Mutating a minibinder against a Labilibaculum prealbumin-like domain

The target, a prealbumin-like fold domain-containing protein from Labilibaculum, has this sequence: MKNYFLLIAFVLLLGSCTKTEHISNSPELEIFVTDANDNAIAEASISLYNNRDDWDERTNKIDSLLTDQNGYAIFKELNELQYFVFVEKDTLSNSYGVIGVKDSLQNDEIRSLHIQIQYIQ

The starting design is a 71-residue minibinder: DDERTEEANRLFFKYMGDDNGGNGIPAAPYSEEAAQEVLALFRELAKRTKDEEERERFERFIRKIEAKLAQ

Structure prediction before any mutation:
């Protein structure tokens, strides 16, 4: 007799433990934006892309947020992907340097990055 | 208090931020002493704030610090 209603809910695990039914939380990416003098930048635009070419062309934007009054923003409910990040405010941006999250995000992870933006000539 | 929150953010990302392989500002080397100090700061901020979204953010920071300290 397979009474999965009871077995799944309780039986084999109830001695002392939970069955490990892990419910993953989607990846999150939080970003702190400063200028070259380490001042937090409010209302900086942060945009996410799936690949370097879309980042270069500013096409197929996945999502975007503005930083709050303390230079902070968080993207929630992301996928287990590598994201490319563009940050700008006025004439400041991160157009120089490496612009991607170095690897794929993972479920149950909050990736915390400090991004400095600077004037582009 | 935005000024204290900005400084708290700066300290959090300095000591608890993730390495990104040269893409972004690198975090300082891990220090349990620094982690404990940042933890105390965010516990105080979370207790004082009246903004529910801000409190939830501070509690996320607290959980990340506690997880690191438990390793």

The site is a sheet of target strands bordered by loops. The binder's first helix lies across the target's Phe32 and reaches Asp38, Ala40 and Asn70. The binder loop that follows runs beside the target strand from Arg111 to Gln116, and the third helix sits near the target's Glu30, Tyr72 and Ile110. All structures here are computer models, and all effects on binding are predictions from those models, with nothing measured.

The first trial puts threonine in place of the binder's Phe13, and predicted binding is far weaker. The phenyl ring rests among the target's Glu30, Ile31, Phe32, Tyr72, Ser112, Leu113 and His114. With threonine the binder cannot be placed reliably, presumably because so small a side chain leaves that surface uncovered.

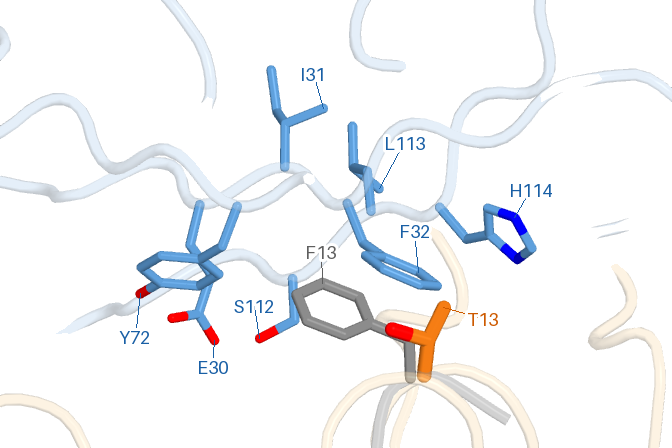
Threonine (orange) replacing Phe13 (gray), overlaid on the earlier pose, with target residues including Phe32, Tyr72 and His114 in blue. Dashes in these pictures mark polar contacts in a single prediction; some don't hold up in repeat predictions, and the text doesn't count them.

Leucine in place of the neighboring Phe12 is disfavored by the calculation. Phe12 only grazes the target's Glu30 and Ser112, and leucine makes no consistent contact. Farther off, the binder's Asn20 loses its hydrogen bonds to the backbone of target Gly100 and Lys102, so the ring may help hold the binder's loop in position.

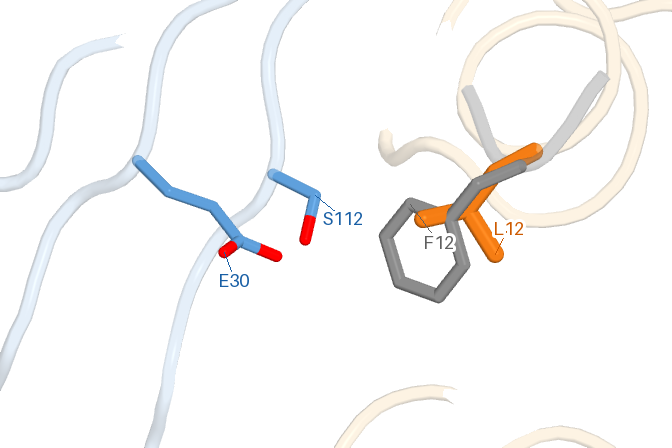
Leucine replacing Phe12, near the target's Glu30 and Ser112.

Glutamine in place of Glu6, together with lysine in place of Arg10, leaves predicted affinity about the same. Gln6 gives up a hydrogen bond to the backbone of target Ala40 and bonds to Asn70 and the Gln69 backbone. Lys10 still lies against the target's Phe32 and Asp38 but lacks arginine's salt bridge to the latter.

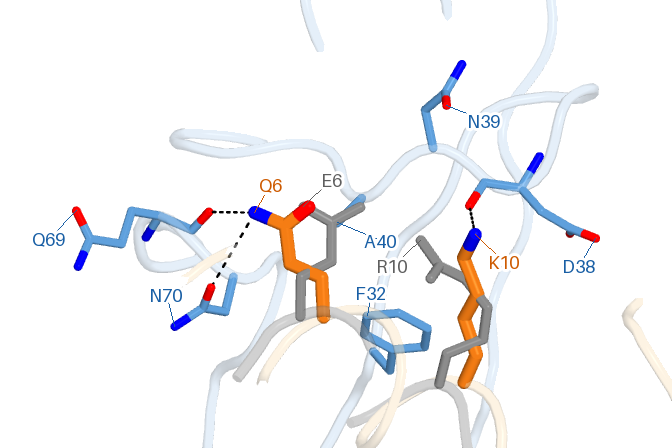
Glutamine replacing Glu6 and lysine replacing Arg10, with the target's Phe32, Asp38, Ala40, Gln69 and Asn70.

With tyrosine in place of Phe13, the binder is predicted to bind much worse. The ring still meets the target's Phe32 and Ser112 to His114, but leaves Glu30, Ile31 and Tyr72. The likely reading is a close-fitting spot with no room or partner for an added hydroxyl.

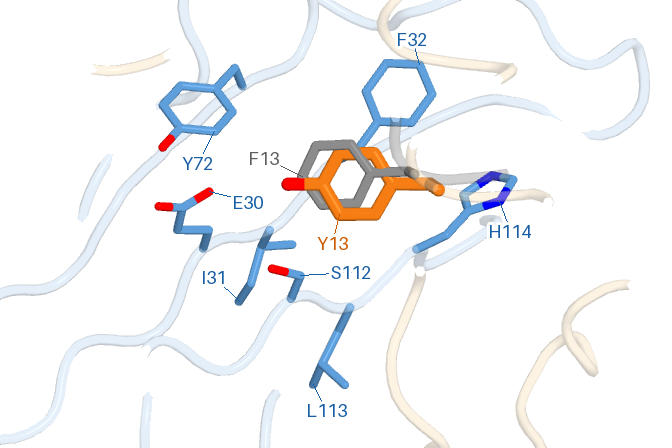
Tyrosine replacing Phe13, among the target's Glu30, Phe32, Tyr72 and His114.

Glutamine in place of Glu6, this time alone, gives a predicted gain and becomes the running best. Gln6 again lies against the target's Ala40 and Asn70, bonding to Asn70 and the Gln69 backbone. Unlike a carboxylate, an amide can donate hydrogen bonds, and it brings no negative charge to this acidic region. The comparison suggests that Lys10 cancelled the benefit earlier, though the Asp38 salt bridge cannot explain why, since Arg10 loses it here too.

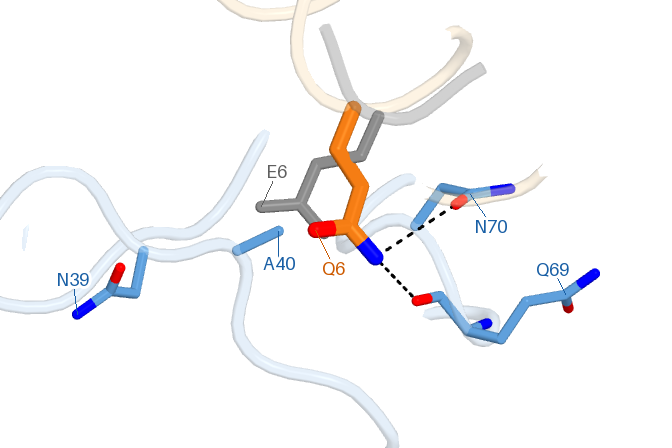
Glutamine replacing Glu6, beside the target's Ala40, Gln69 and Asn70.

In the binder's loop, tyrosine in place of Asp18 with glutamine in place of Asn20 is strongly disfavored by the calculation. Asp18 had been hydrogen-bonded to the backbone of target Ser112, and Asn20 to that of Gly100 and Lys102. The variant finds no dependable binding position, and either mutation could be responsible.

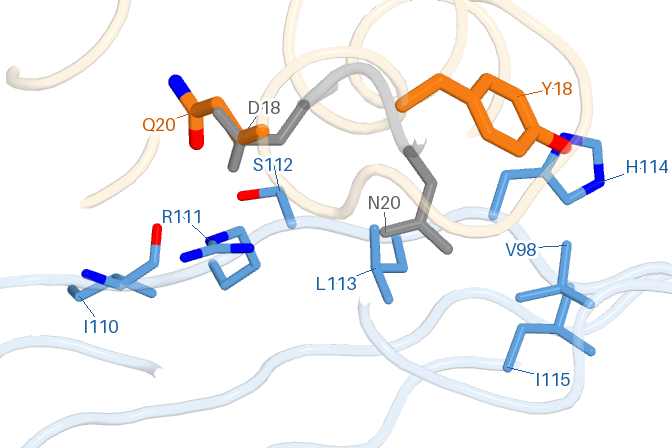
Tyrosine replacing Asp18 and glutamine replacing Asn20, overlaid on the earlier pose along the target's Ile110 to Ile115.

Predicted affinity is lower with glutamine in place of Asp18. Aspartate lies against the target's Arg111 and holds the Ser112 backbone, partly by pairing main chain to main chain. Glutamine hydrogen-bonds to Arg111 but lets go of Ser112, which is probably the more valuable attachment.

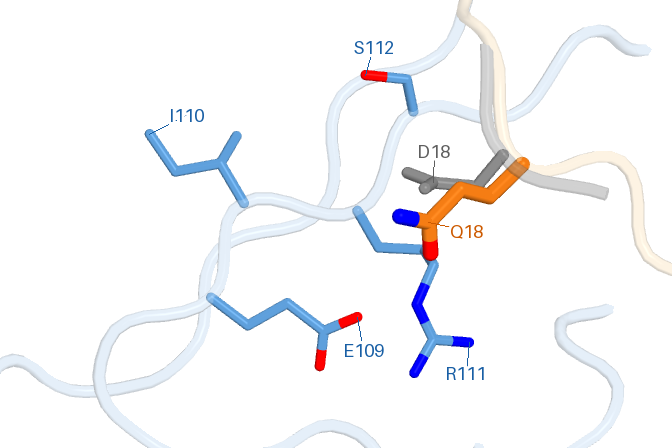
Glutamine replacing Asp18, next to the target's Arg111 and Ser112.

Arginine in place of Gln6 is predicted to bind worse. It keeps the contacts with the target's Ala40 and Asn70 but loses the hydrogen bond to the Gln69 backbone. Glutamate lacks that bond as well, which points to it as glutamine's advantage.

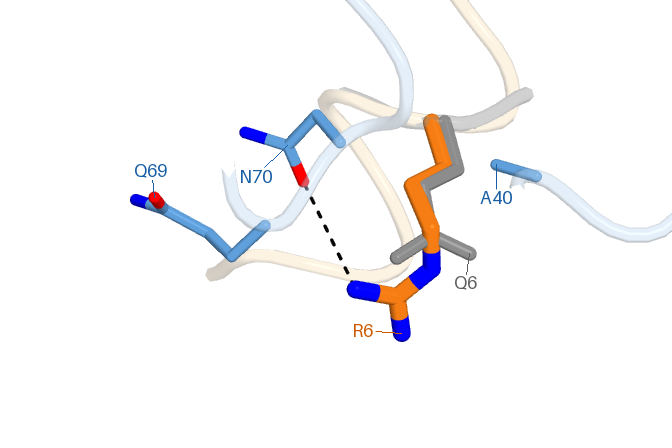
Arginine replacing Gln6, with the target's Ala40, Gln69 and Asn70.

Glutamate in place of Asp18 brings a predicted loss. It keeps the main-chain pairing with target Ser112, forms a salt bridge with Arg111 and reaches Val101, Lys102 and Leu113. However, it drops aspartate's other bond to the Ser112 backbone and comes close to the like-charged Asp103. Since glutamine loses that bond too, the shorter reach of aspartate seems to matter.

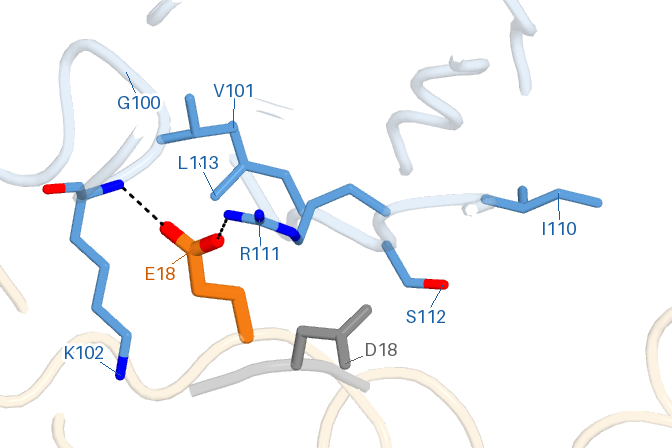
Glutamate replacing Asp18, with the target's Val101, Lys102, Arg111 and Ser112.

Tyrosine in place of Gly24 makes predicted binding far weaker. The glycine has no lasting contact, while tyrosine touches the target's Gly97. In the first helix, meanwhile, the binder's Asn9 loses its bond to target Asn70, and Arg10 its hold on Phe32 and the Asp38 backbone. The loop may need glycine's flexibility, or the ring may push the binder out of place.

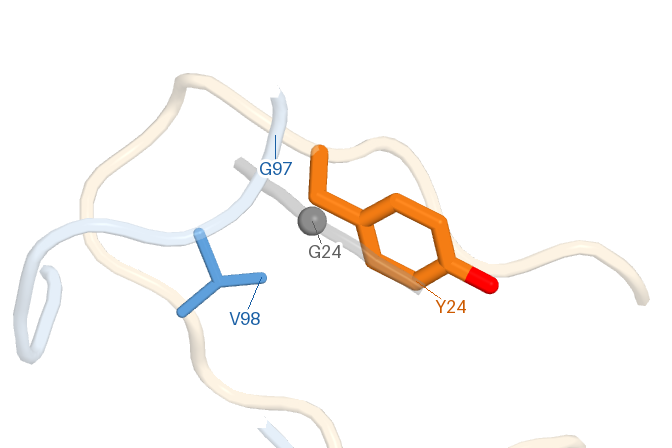
Tyrosine replacing Gly24, near the target's Gly97 and Val98.

Valine in place of Asn9 is favored by the calculation and joins Gln6 in the running best. Asparagine touches the target's Phe32 and bonds to the Asn70 backbone, whereas valine simply rests against both residues. A nonpolar side chain plausibly suits the Phe32 ring better and costs less to bury. The binder's Arg10 also regains its salt bridge with Asp38, although Gln6 loses its bond to Asn70.

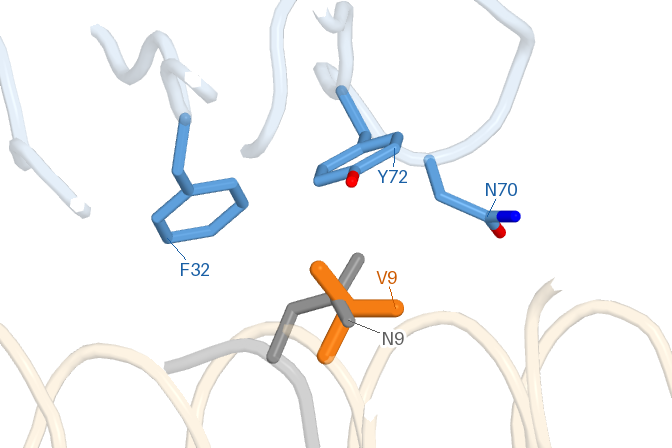
Valine replacing Asn9, with the target's Phe32, Asn70 and Tyr72.

In the third helix, arginine in place of Lys64 makes no appreciable difference to predicted binding, so lysine stays. Both hydrogen-bond to the target's Ser112. Arginine trades a bond to the Ile110 backbone for packing against that residue and adds a salt bridge with Glu30. The binder's Asp19 loses its salt bridge with target Lys102, which may offset this.

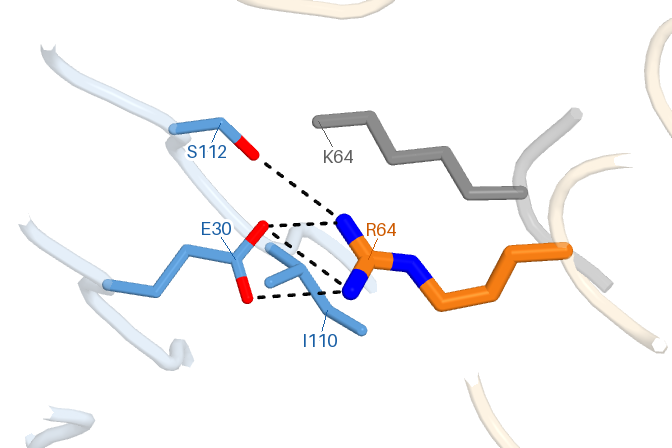
Arginine replacing Lys64, with the target's Glu30, Ile110 and Ser112.

Lysine in place of Arg10, combined with tyrosine in place of Lys64, is predicted to bind worse. Lys10 keeps the contact with target Phe32 and, this time, the Asp38 salt bridge. Tyr64 leans on the target's Ile110 but loses the hydrogen bonds to it and to Ser112. That loss is a reasonable suspect, but Lys10 also appeared costly earlier, and the two effects cannot be separated.

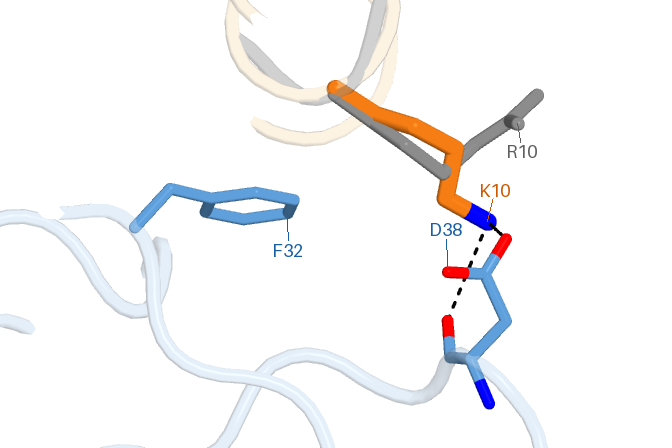
Lysine replacing Arg10, beside the target's Phe32 and Asp38.

A large predicted loss follows from tyrosine in place of Asn20. Asparagine bonds to the backbone of target Gly100 and Lys102 and touches Val101 and Leu113. Tyrosine stays against Leu113 but shifts to Ile99 and the His114 backbone. Its ring is probably too bulky for this stretch of loop.

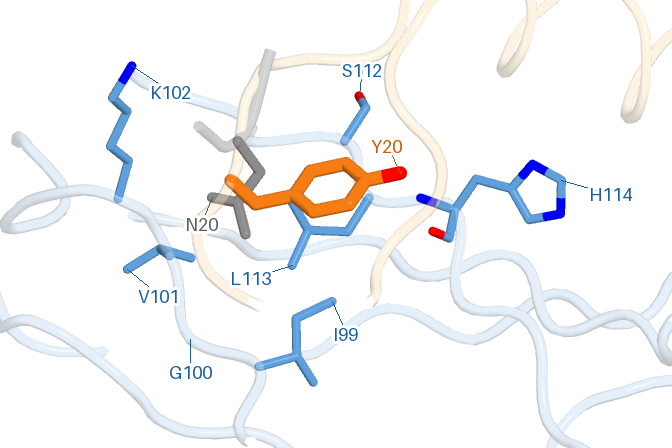
Tyrosine replacing Asn20, with the target's Ile99 to Lys102, Leu113 and His114.

Proline in place of Ile25, paired with arginine in place of Lys64, raises predicted affinity, and both enter the running best. Proline stays against the target's His114 but gives up isoleucine's main-chain bond to it and the contact with Gln116. The binder's Asn20 now bonds to the His114 backbone, and Arg64 engages Glu30, Ile110 and Ser112 as before. Arginine alone changed little, so the gain seems to need proline, perhaps because it stiffens the loop. Whether proline would suffice alone is untested.

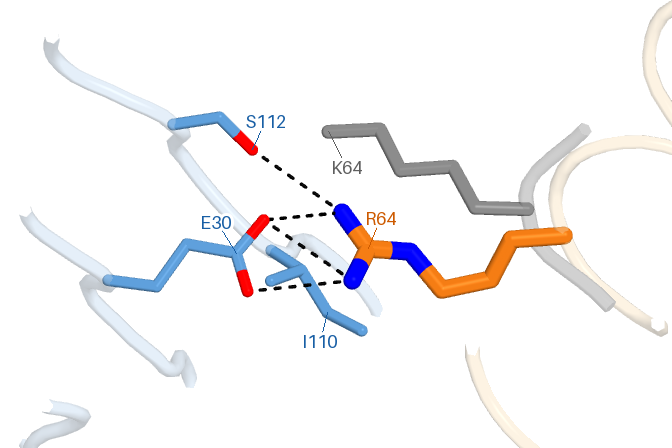
Arginine replacing Lys64, shown with the target's Glu30, Ile110 and Ser112.

Histidine in place of Phe12 is heavily disfavored by the calculation. It gains a hydrogen bond to target Glu30, which phenylalanine only brushes, but the binder's Asp18 loses a bond to the Ser112 backbone and Asp19 comes away from Lys102. As with leucine, the loop's contacts change, supporting the idea that Phe12 braces the binder's own structure.

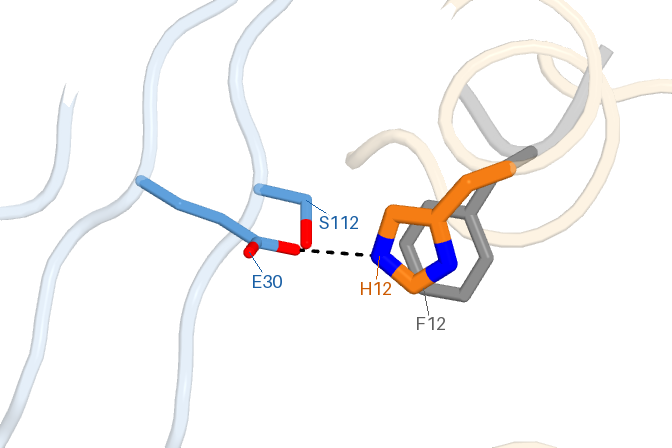
Histidine replacing Phe12, near the target's Glu30 and Ser112.

With lysine in place of Asp19, predicted affinity is much lower. Aspartate forms a salt bridge with the target's Lys102, whereas lysine finds no stable partner and is probably repelled by Lys102 and Arg111. The binder's Arg10 also loses its bonds to Asp38, and Asp18 a bond to the Ser112 backbone.

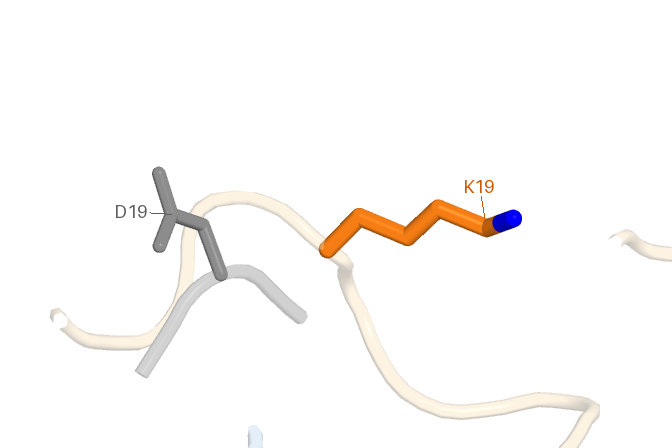
Lysine replacing Asp19, with the old binder overlaid on the new pose and no target residue close enough to draw.

Glutamate in place of Asp19 weakens predicted binding. Its salt bridge goes to the target's Arg111 instead of Lys102, and it pairs with the main chain of Ser112 and His114. The binder's Asn20 and Asn23 lose their bonds to the backbone of His114 and Gln116, respectively. Keeping the charge appears to soften the loss relative to lysine, but the extra length seems to shift the loop along the strand.

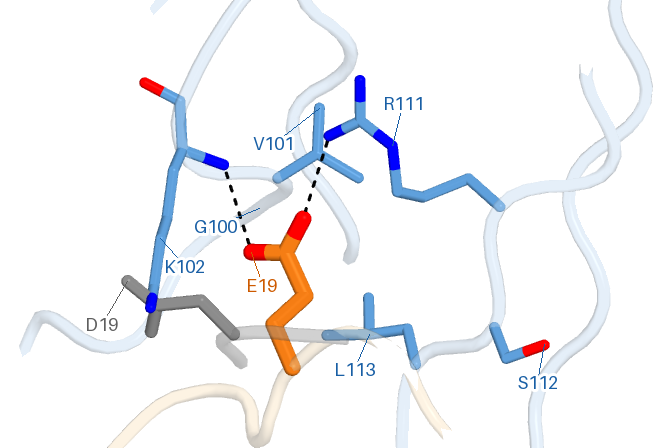
Glutamate replacing Asp19, with the target's Lys102, Arg111, Ser112 and Leu113.

The best design overall carries Gln6, Val9, Pro25 and Arg64. It is predicted to bind far better than the starting design, and its interface is modelled with confidence.

Its sequence is: DDERTQEAVRLFFKYMGDDNGGNGPPAAPYSEEAAQEVLALFRELAKRTKDEEERERFERFIRRIEAKLAQ

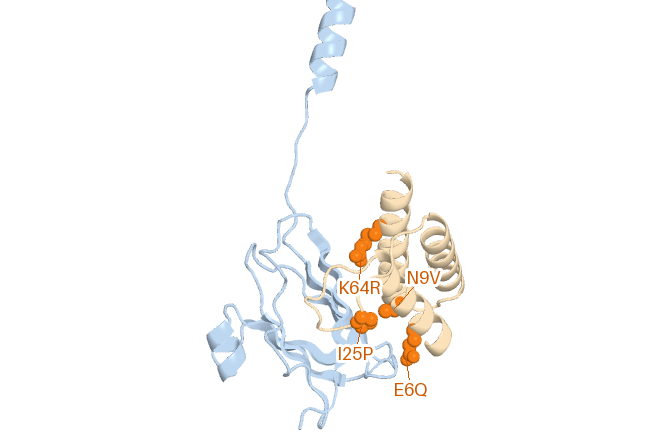
The final complex, with the target in pale blue, the binder in pale orange and the mutated side chains as orange spheres.

For this target, the predictions favor phenylalanine at binder position 13, covering the surface between the target's Phe32, Tyr72 and His114, with another at position 12 as likely support. Along the same helix they favor a neutral amide at 6 for the Gln69 backbone, a small nonpolar side chain at 9 against Phe32 and, less certainly, arginine at 10 facing Asp38. In the loop they favor short side chains: aspartate at 18 for the Ser112 backbone, aspartate at 19 for Lys102, asparagine at 20 and glycine at 24. Proline at 25 is favored in company with arginine at 64, which reaches the target's Glu30 and Ser112.

The calculations argue against replacing either phenylalanine with a smaller or more polar residue, putting bulky rings in the loop, lengthening its aspartates, or placing a positive charge at 19. An added contact is no sure sign of a predicted gain here, especially when it unsettles the loop's hydrogen bonds to the target's backbone.